User: The target is a nuclear transport factor 2 family protein from Mesorhizobium.

Target sequence: MDESCTWHTPGKSPIAGDYEGREATFGQFGRYGGETNGTFRADLLHVMASEDGRVVGVHRNTGERNGKRLDVLCCIVFDIKNGKVIDGREHFYDLYAWDAFWA

Starting nanobody, numbered sequentially along the chain: EVQLVESGGGLVQPGGSLRLSCAASGYTLSGKLAGWYRQAPGKGREFVAAIEPDGDTVYADSVKGRFTISRDNSKNTVYLQMNSLRAEDTAVYYCAAEVDLFSAAFYWGQGTQVTVSS

The two are predicted to dock like this:
Amino acid sequence: MDESCTWHTPGKSPIAGDYEGREATFGQFGRYGGETNGTFRADLLHVMASEDGRVVGVHRNTGERNGKRLDVLCCIVFDIKNGKVIDGREHFYDLYAWDAFWA
Amino acid sequence: EVQLVESGGGLVQPGGSLRLSCAASGYTLSGKLAGWYRQAPGKGREFVAAIEPDGDTVYADSVKGRFTISRDNSKNTVYLQMNSLRAEDTAVYYCAAEVDLFSAAFYWGQGTQVTVSS
């Protein structure tokens, strides 16, 4: 991760937002773990890259929280410069399910 | 089976030091993002420190200059040296390691209690 990286989580849930810098980005990743009591998983299914070095990762996101279960696909679009992620943007196949899980 | 096992927690007076260890089994930490988080009662899990695959380190502002993360690849272990401890550092400390490249998910340890009290 680049020192000035940015991370973007969509939706209207309490965890949605734009996170600037590595500390804020790693804080968001920690929130997924903490709010699910360690059950949040992201299983990598596919990785695709454009000729200009943009990378898309497709993940299956699962977890348990407050009696709810998450099972959604997510595309994360990464901008990479000099071998480091400078931007990551999450796109969920079912954003309604994502928002409901974190409500 | 992947396991991250923390050790080194305990009770310490303000100004004291502790060294936490996180040993991995069933998973190789070399070349992975790994780090430490903490959670106080009634609060969210807070980022403390991370060590990136290339060895670069990241710290939360609240611990900068007091805590040092390091990794020993030969022992498949990540450490957190905590100096100048304060009451607000009291929490359960969790080891974390990235699951996959380009992933926002971690494997987690079960946590070790750190208590800073007079």
């Amino acid at each position: 991760m680049d020192e000035s990286c940015t991370w973007h989580t969509p939706g209207k849930s309490p965890i949605a937002g734009d996170y600037e810098g590595r500390e804020a980005t790693f804080g968001q990743f920690g929130r997924y773990g903490g709010e699910t009591n360690g059950t949040f998983r992201a299983d990598l299914l596919h990785v695709m890259a454009s000729e200009d070095g943009r990378v898309v990762g497709v993940h299956r996101n699962t977890g348990e929280r407050n009696g709810k279960r998450l099972d959604v696909l997510c595309c994360i679009v990464f901008d990479i410069k000099n071998g480091k992620v400078i931007d990551g943007r999450e796109h969920f196949y079912d954003l309604y399910a994502w928002d409901a899980f974190w409500a | 089976e992947v396991q991250l096992v923390e050790s080194g927690g305990g009770l310490v007076q303000p100004g004291g030091s502790l060294r936490l260890s996180c040993a991995a089994s069933g998973y190789t930490l070399s070349g992975k993002l790994a780090g430490w988080y903490r959670q106080a009662p009634g609060k969210g899990r807070e980022f403390v420190a991370a060590i990136e695959p290339d060895g670069d380190t990241v710290y939360a502002d609240s611990v900068k200059g007091r805590f040092t993360i390091s990794r020993d690849n030969s022992k498949n272990t990540v450490y957190l040296q905590m100096n100048s401890l304060r009451a607000e550092d009291t929490a359960v400390y969790y080891c974390a390691a990235e699951v996959d490249l380009f992933s926002a998910a971690f494997y987690w340890g079960q946590g070790t209690q750190v208590t800073v009290s007079s």

All structures and binding outcomes here come from computation, not measurement.

Rank p.Asp100Arg against the starting template: which is predicted to bind more strongly?

Expert: The template is predicted to bind more strongly, so it stays. Asp100, in the binder's CDR3, rests against target Leu44. Arginine keeps that contact, while binder Ala104 loses touch with target Tyr32. The longer, oppositely charged side chain finds no new partner and may disturb the loop.

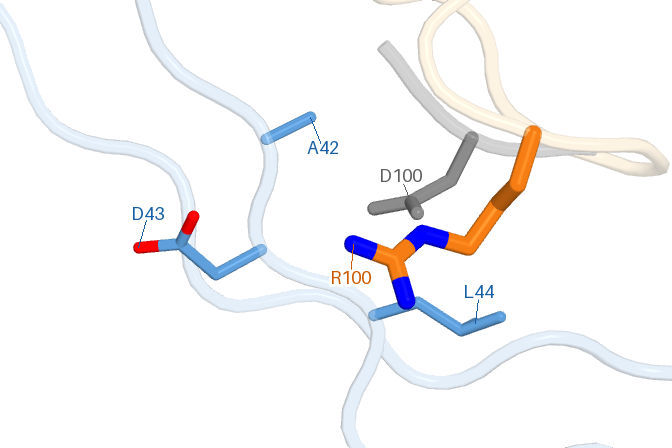
Binder p.Asp100Arg near target Ala42, Asp43 and Leu44, with the old side chain gray, the new one orange and target residues blue. Only one of the repeated predictions is pictured each time, with dashes for its possible hydrogen bonds; the text follows the consensus of the predictions, so the two can differ.

User: Could p.Val58Ser weaken the modelled interaction?

Expert: Unlikely; it is predicted to strengthen it, and this mutant becomes the template. In CDR2, Val58 touches target Arg22 and Phe26, whereas serine touches only Arg22. Binder Asp56 gains a salt bridge to target Lys84 and the backbone of binder Thr57 hydrogen-bonds to Arg22, although binder Glu52 loses its bridge to Arg22. A small polar residue may let the loop settle better against these charges.

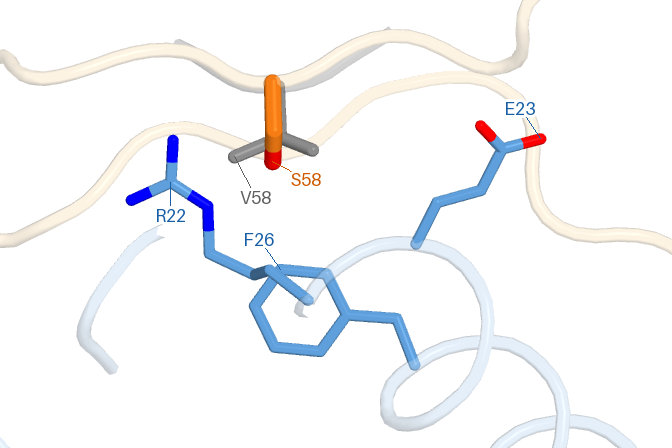
Binder p.Val58Ser beside target Arg22, Glu23 and Phe26.

User: True or false: p.Phe102Val would boost predicted affinity.

Expert: False; predicted affinity stays level, and the template is unchanged. Phe102, in CDR3, lies against target Phe78, Ile80 and Val85, and its backbone hydrogen-bonds to target His59. Valine keeps that bond and Phe78, trading the other contacts for Leu44 and His59. This largely hydrophobic patch apparently does not require an aromatic ring.

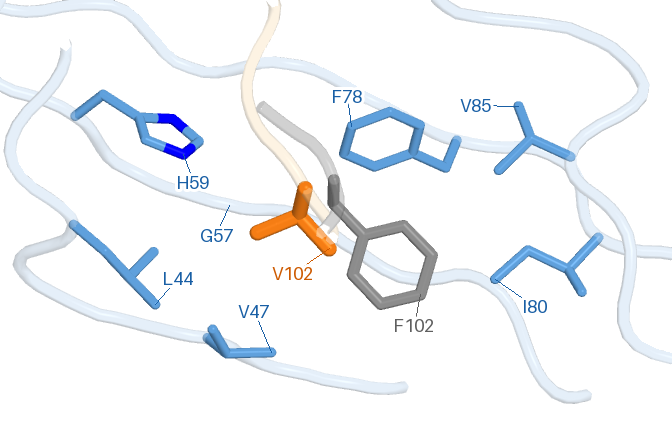
Binder p.Phe102Val among target Leu44, Val47, Gly57, His59, Phe78, Ile80 and Val85.

User: Which should bind more strongly, p.Asp100Met or the template?

Expert: The template, according to the prediction. Its Asp100 only grazes target Ala42 and Leu44, and methionine makes firmer contact with Leu44, so the contacts do not explain the loss. Since arginine also fares worse, the short acidic side chain may suit this part of CDR3.

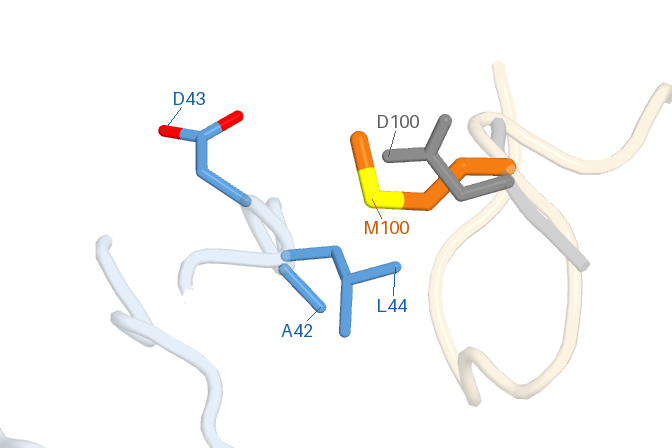
Binder p.Asp100Met near target Ala42, Asp43 and Leu44.

User: Could p.Phe102Pro weaken the computed interaction?

Expert: Yes, the predicted loss is large. Proline retains target Val85 but leaves Phe78 and Ile80, and it lacks the backbone NH that other residues can offer to a partner. The bond to target His59 disappears, as does the bridge from binder Asp56 to target Lys84, though binder Ser58 gains a hydrogen bond to target Arg22. The rigid ring probably distorts CDR3.

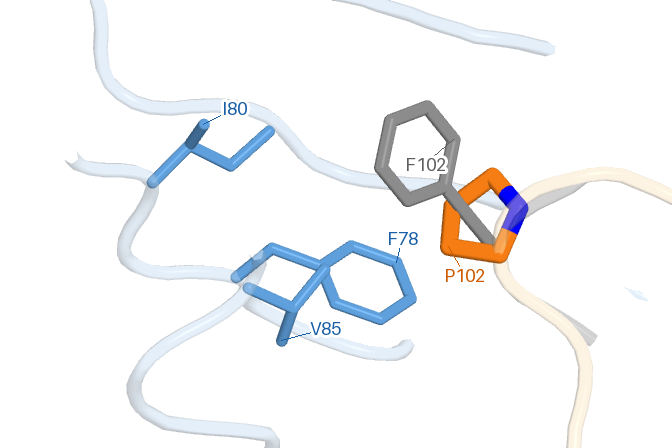
Binder p.Phe102Pro with target Phe78, Ile80 and Val85.

User: True or false: p.Tyr59Arg would raise the expected affinity.

Expert: False; the prediction is about the same, so Tyr59 stays. Either side chain at this CDR2 position merely brushes target Glu23, and arginine forms no salt bridge with it. Target Arg22 regains its bridge to binder Glu52 and loses its bond to binder Thr57, apparently an even exchange.

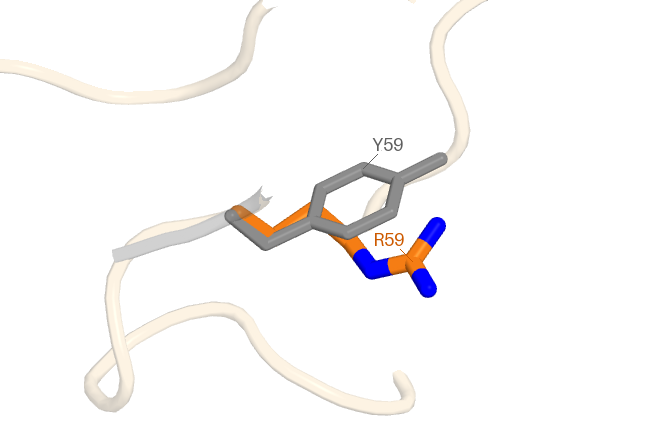
Binder p.Tyr59Arg, with no target residue near enough to be drawn.

User: How does p.Phe102Gly rank against the template?

Expert: The template is predicted to bind more strongly. Glycine gives up the contacts of Phe102 and only skims target Trp7, His59, Ile76 and Phe78. Binder Asp100 gains a hydrogen bond to the backbone of target Leu44, but that seems insufficient to offset an unfilled hydrophobic patch and a more flexible loop.

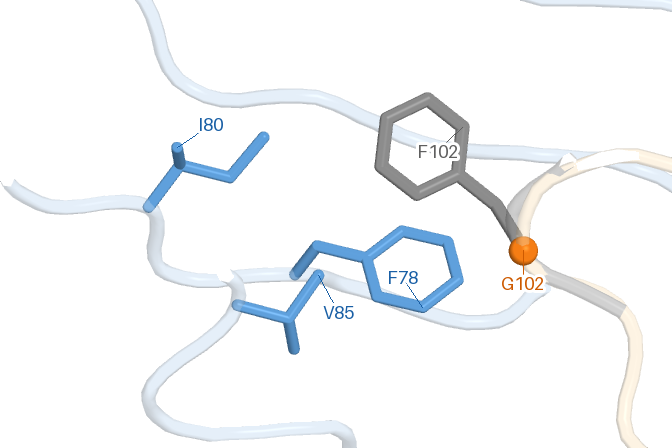
Binder p.Phe102Gly with target Phe78, Ile80 and Val85.

User: Could p.Ala105Phe weaken predicted binding?

Expert: Yes, it likely weakens it greatly. Ala105, in CDR3, nestles against target Phe40, Arg41 and Ala42. Phenylalanine loses Arg41 and reaches Tyr32 and Ile76, while neighbouring binder Ala104 shifts from target Tyr32 to Trp7. At target Arg22, the binder's Glu52 bridge replaces its Thr57 bond. The ring appears to fit only by displacing the loop.

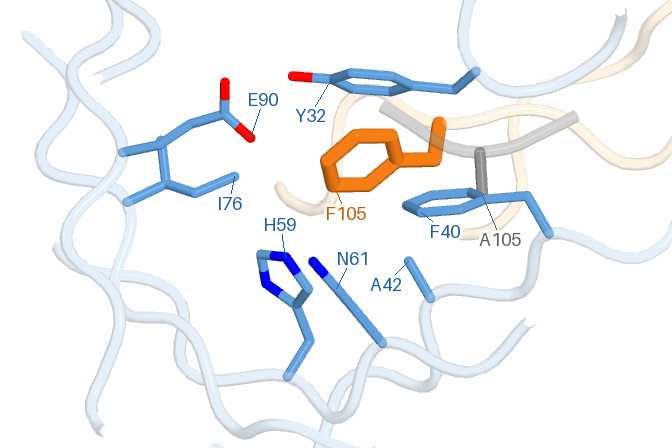
Binder p.Ala105Phe among target Tyr32, Phe40, Ala42, His59, Asn61, Ile76 and Glu90.

User: True or false: p.Ala105Tyr would boost modelled affinity.

Expert: False; modelled affinity drops sharply. Tyrosine makes the same contacts as phenylalanine, also touches target His59 and Asn61, and hydrogen-bonds to Asn61 and Glu90. However, the same shifts occur elsewhere, and binder Phe102 loses its backbone bond to His59. New hydrogen bonds apparently cannot pay for excess bulk here.

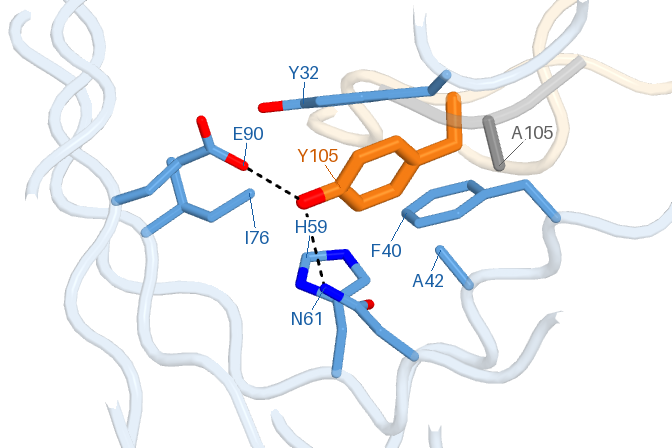
Binder p.Ala105Tyr among target Tyr32, Phe40, Ala42, His59, Asn61, Ile76 and Glu90.

User: Rank p.Phe102Met against the template: which is expected to bind better?

Expert: Neither; they look equivalent in the prediction, and Phe102 stays. Methionine holds target Phe78 but loses Ile80, Val85 and the backbone bond to His59, so that bond alone is unlikely to explain proline's result. Phenylalanine, valine and methionine all provide a hydrophobic side chain against Phe78, which may be what matters.

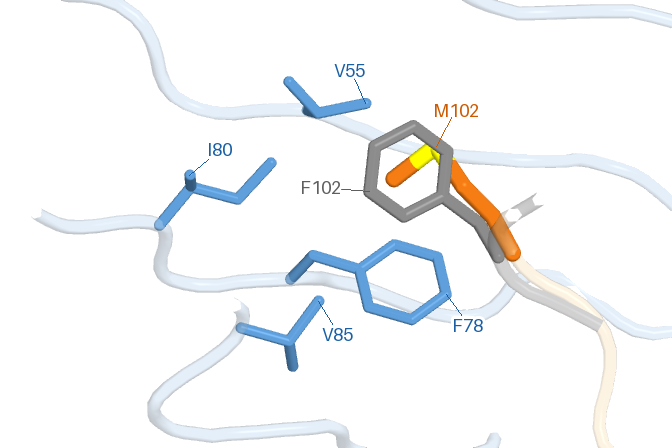
Binder p.Phe102Met with target Val55, Phe78, Ile80 and Val85.

User: Could p.Asp54Glu weaken the modelled interaction?

Expert: Unlikely; it should stay similar, leaving the template as it is. Both acids at this CDR2 position form a salt bridge with target Lys84. The flexible lysine can presumably accommodate the extra methylene.

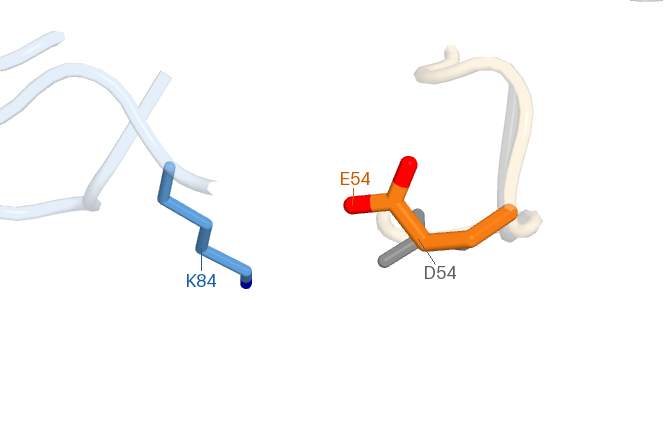
Binder p.Asp54Glu beside target Lys84.

User: True or false: p.Asp56Asn would increase predicted affinity.

Expert: False; predicted affinity goes down. Asp56, in CDR2, forms salt bridges with target Arg22 and Lys84, whereas asparagine, similar in shape but neutral, hardly reaches either. Binder Glu52 and Ser58 pick up polar contacts with Arg22 as Thr57 lets go, yet this does not compensate. The negative charge between these basic residues seems important.

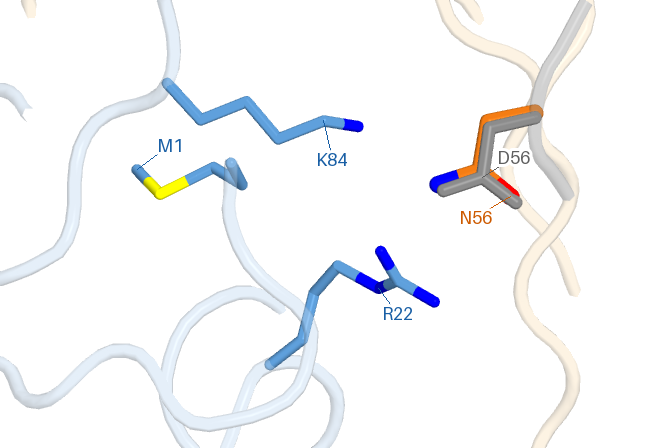
Binder p.Asp56Asn with target Met1, Arg22 and Lys84.

User: Between p.Val99Ile and the template, which should bind more strongly?

Expert: The mutant appears stronger in the prediction and becomes the template, carrying Ser58 and Ile99. Val99, in CDR3, makes only glancing contact with target Ala42. Isoleucine reaches target Arg41, and binder Tyr107 now touches Arg41 too. The added carbon plausibly improves packing along the nonpolar part of that arginine.

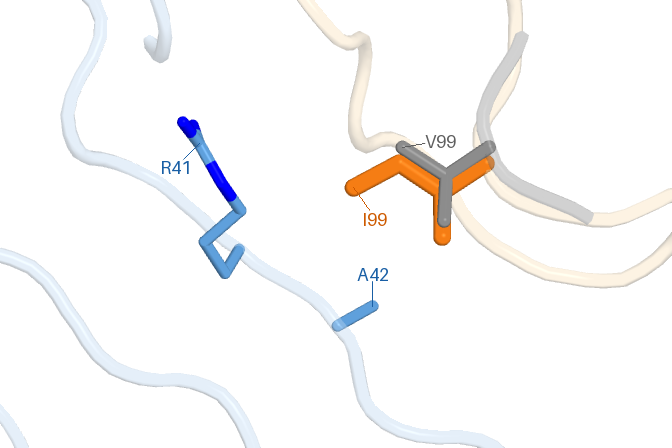
Binder p.Val99Ile beside target Arg41 and Ala42.

User: Could p.Ala104Pro weaken computed binding?

Expert: Unlikely; it should stay similar, and Ala104 is kept. Proline at this CDR3 position preserves the contacts with target Phe29 and Tyr32 and adds Trp7, Ala42 and Ile76. Binder Ser103 gains a hydrogen bond to the backbone of target Ala42 but leaves His59, while binder Phe102 and Ser58 lose contact with target Val55 and Arg22, respectively. Gains and losses seem to cancel.

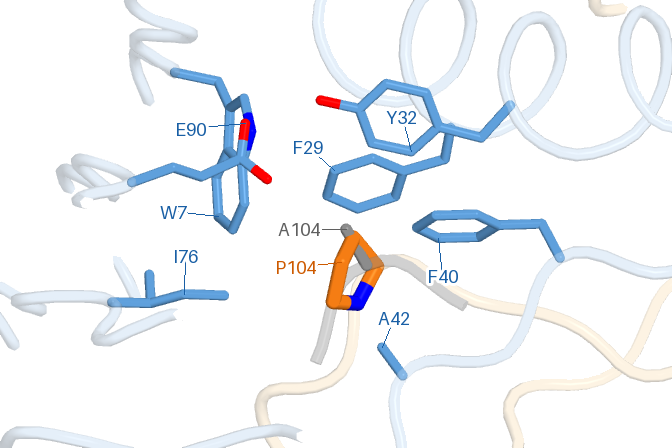
Binder p.Ala104Pro among target Trp7, Phe29, Tyr32, Phe40, Ala42, Ile76 and Glu90.

User: True or false: p.Ala105Ser would improve the expected affinity.

Expert: False; expected affinity falls. Serine keeps alanine's contacts with target Phe40, Arg41 and Ala42, and both it and binder Ser103 hydrogen-bond to the Ala42 backbone. Elsewhere, binder Glu52, Ser103 and Tyr107 lose their links to target Met1, His59 and Arg41, respectively. Burying a hydroxyl may cost more than it returns; together with the aromatic mutants, this suggests a site for something small and nonpolar.

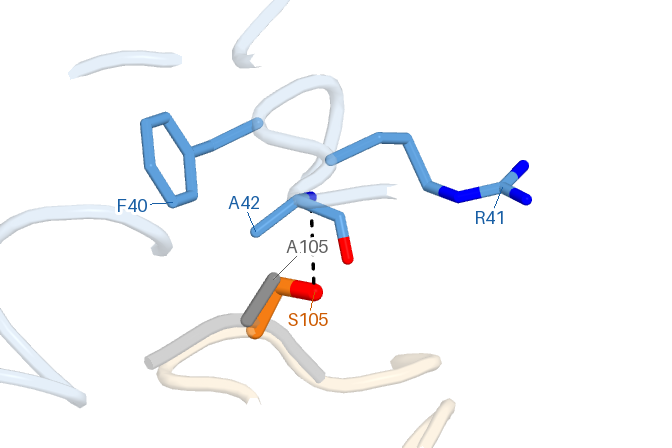
Binder p.Ala105Ser against target Phe40, Arg41 and Ala42.

User: With Ser58 and Ile99 in the template, how does p.Asp100Arg rank against it?

Expert: The template is again predicted to bind more strongly. Arginine touches target Leu44, just as aspartate does. Binder Phe102 moves from target Val55 to Val85, and binder Ser103 loses target His59. As before, the substitution seems to unsettle its CDR3 neighbours without adding a contact of its own.

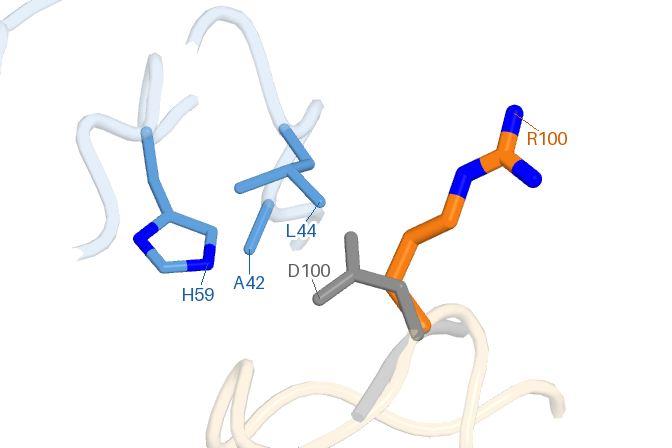
Binder p.Asp100Arg near target Ala42, Leu44 and His59.

User: Could p.Leu101Glu weaken the predicted interaction?

Expert: Unlikely; it should strengthen it, and this mutant becomes the template. Leu101, in CDR3, has no consistent contact with the target, and glutamate only brushes target Phe78. Binder Phe102 gains target Leu44, while binder Ser58, Asp100 and Tyr107 no longer pack against target Arg22, Leu44 and Arg41, respectively. These contacts do not clearly explain the gain, though an exposed position may favor a polar residue.

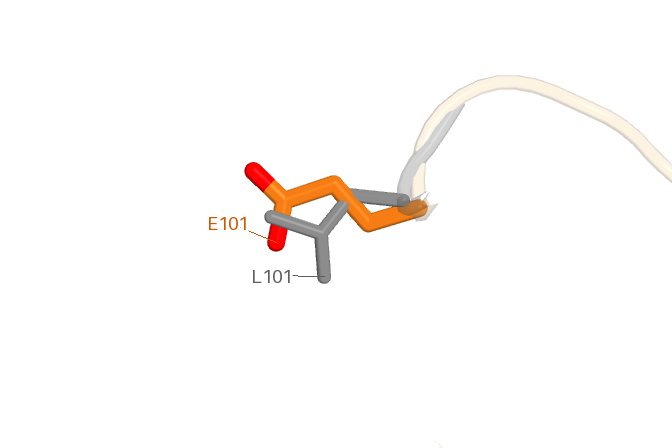
Binder p.Leu101Glu, with no target residue close enough to be shown.

User: Which design is best overall, and what does this target want from a binder?

Expert: The best is p.Val58Ser + p.Val99Ile + p.Leu101Glu, predicted to bind far more strongly than the start, with a confidently modelled interface.

Its sequence is: EVQLVESGGGLVQPGGSLRLSCAASGYTLSGKLAGWYRQAPGKGREFVAAIEPDGDTSYADSVKGRFTISRDNSKNTVYLQMNSLRAEDTAVYYCAAEIDEFSAAFYWGQGTQVTVSS

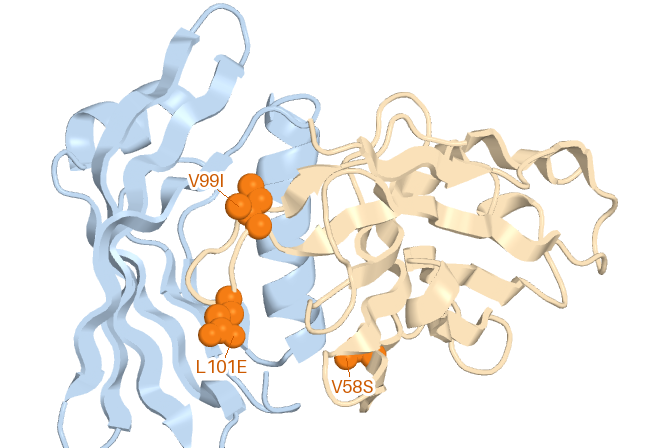
The whole final complex, with the target pale blue, the binder pale orange and the side chains that differ from the start as orange spheres.

In CDR3, the predictions favor a hydrophobic side chain at binder position 102, where phenylalanine meets target Leu44, Val47, Val55 and Phe78; valine and methionine do about as well in an earlier template. They favor small, nonpolar Ala105 against target Phe40, Arg41 and Ala42, and Ile99 alongside Arg41. Asp100, which hydrogen-bonds to target His59 in the final model, is preferred, as is glutamate over leucine at 101. Position 104 accepts alanine or proline.

In CDR2, they favor negative charge facing target Arg22 and Lys84: Asp56 bridges both, and either acid serves at 54. Small, polar Ser58 ends up hydrogen-bonded to Arg22.

The binder's Leu33, Tyr37, Phe47 and Ala50 surround target Phe26, its Phe106 meets Phe29, and its Trp108 covers Gly30, Gly33 and Gly38. These mostly hydrophobic positions supply much of the modelled interface, but no mutant tests their preferences.

The predictions argue most strongly against aromatic rings at binder position 105 and proline at 102. They also disfavor serine at 105, glycine at 102, arginine or methionine at 100, and removing the charge at 56.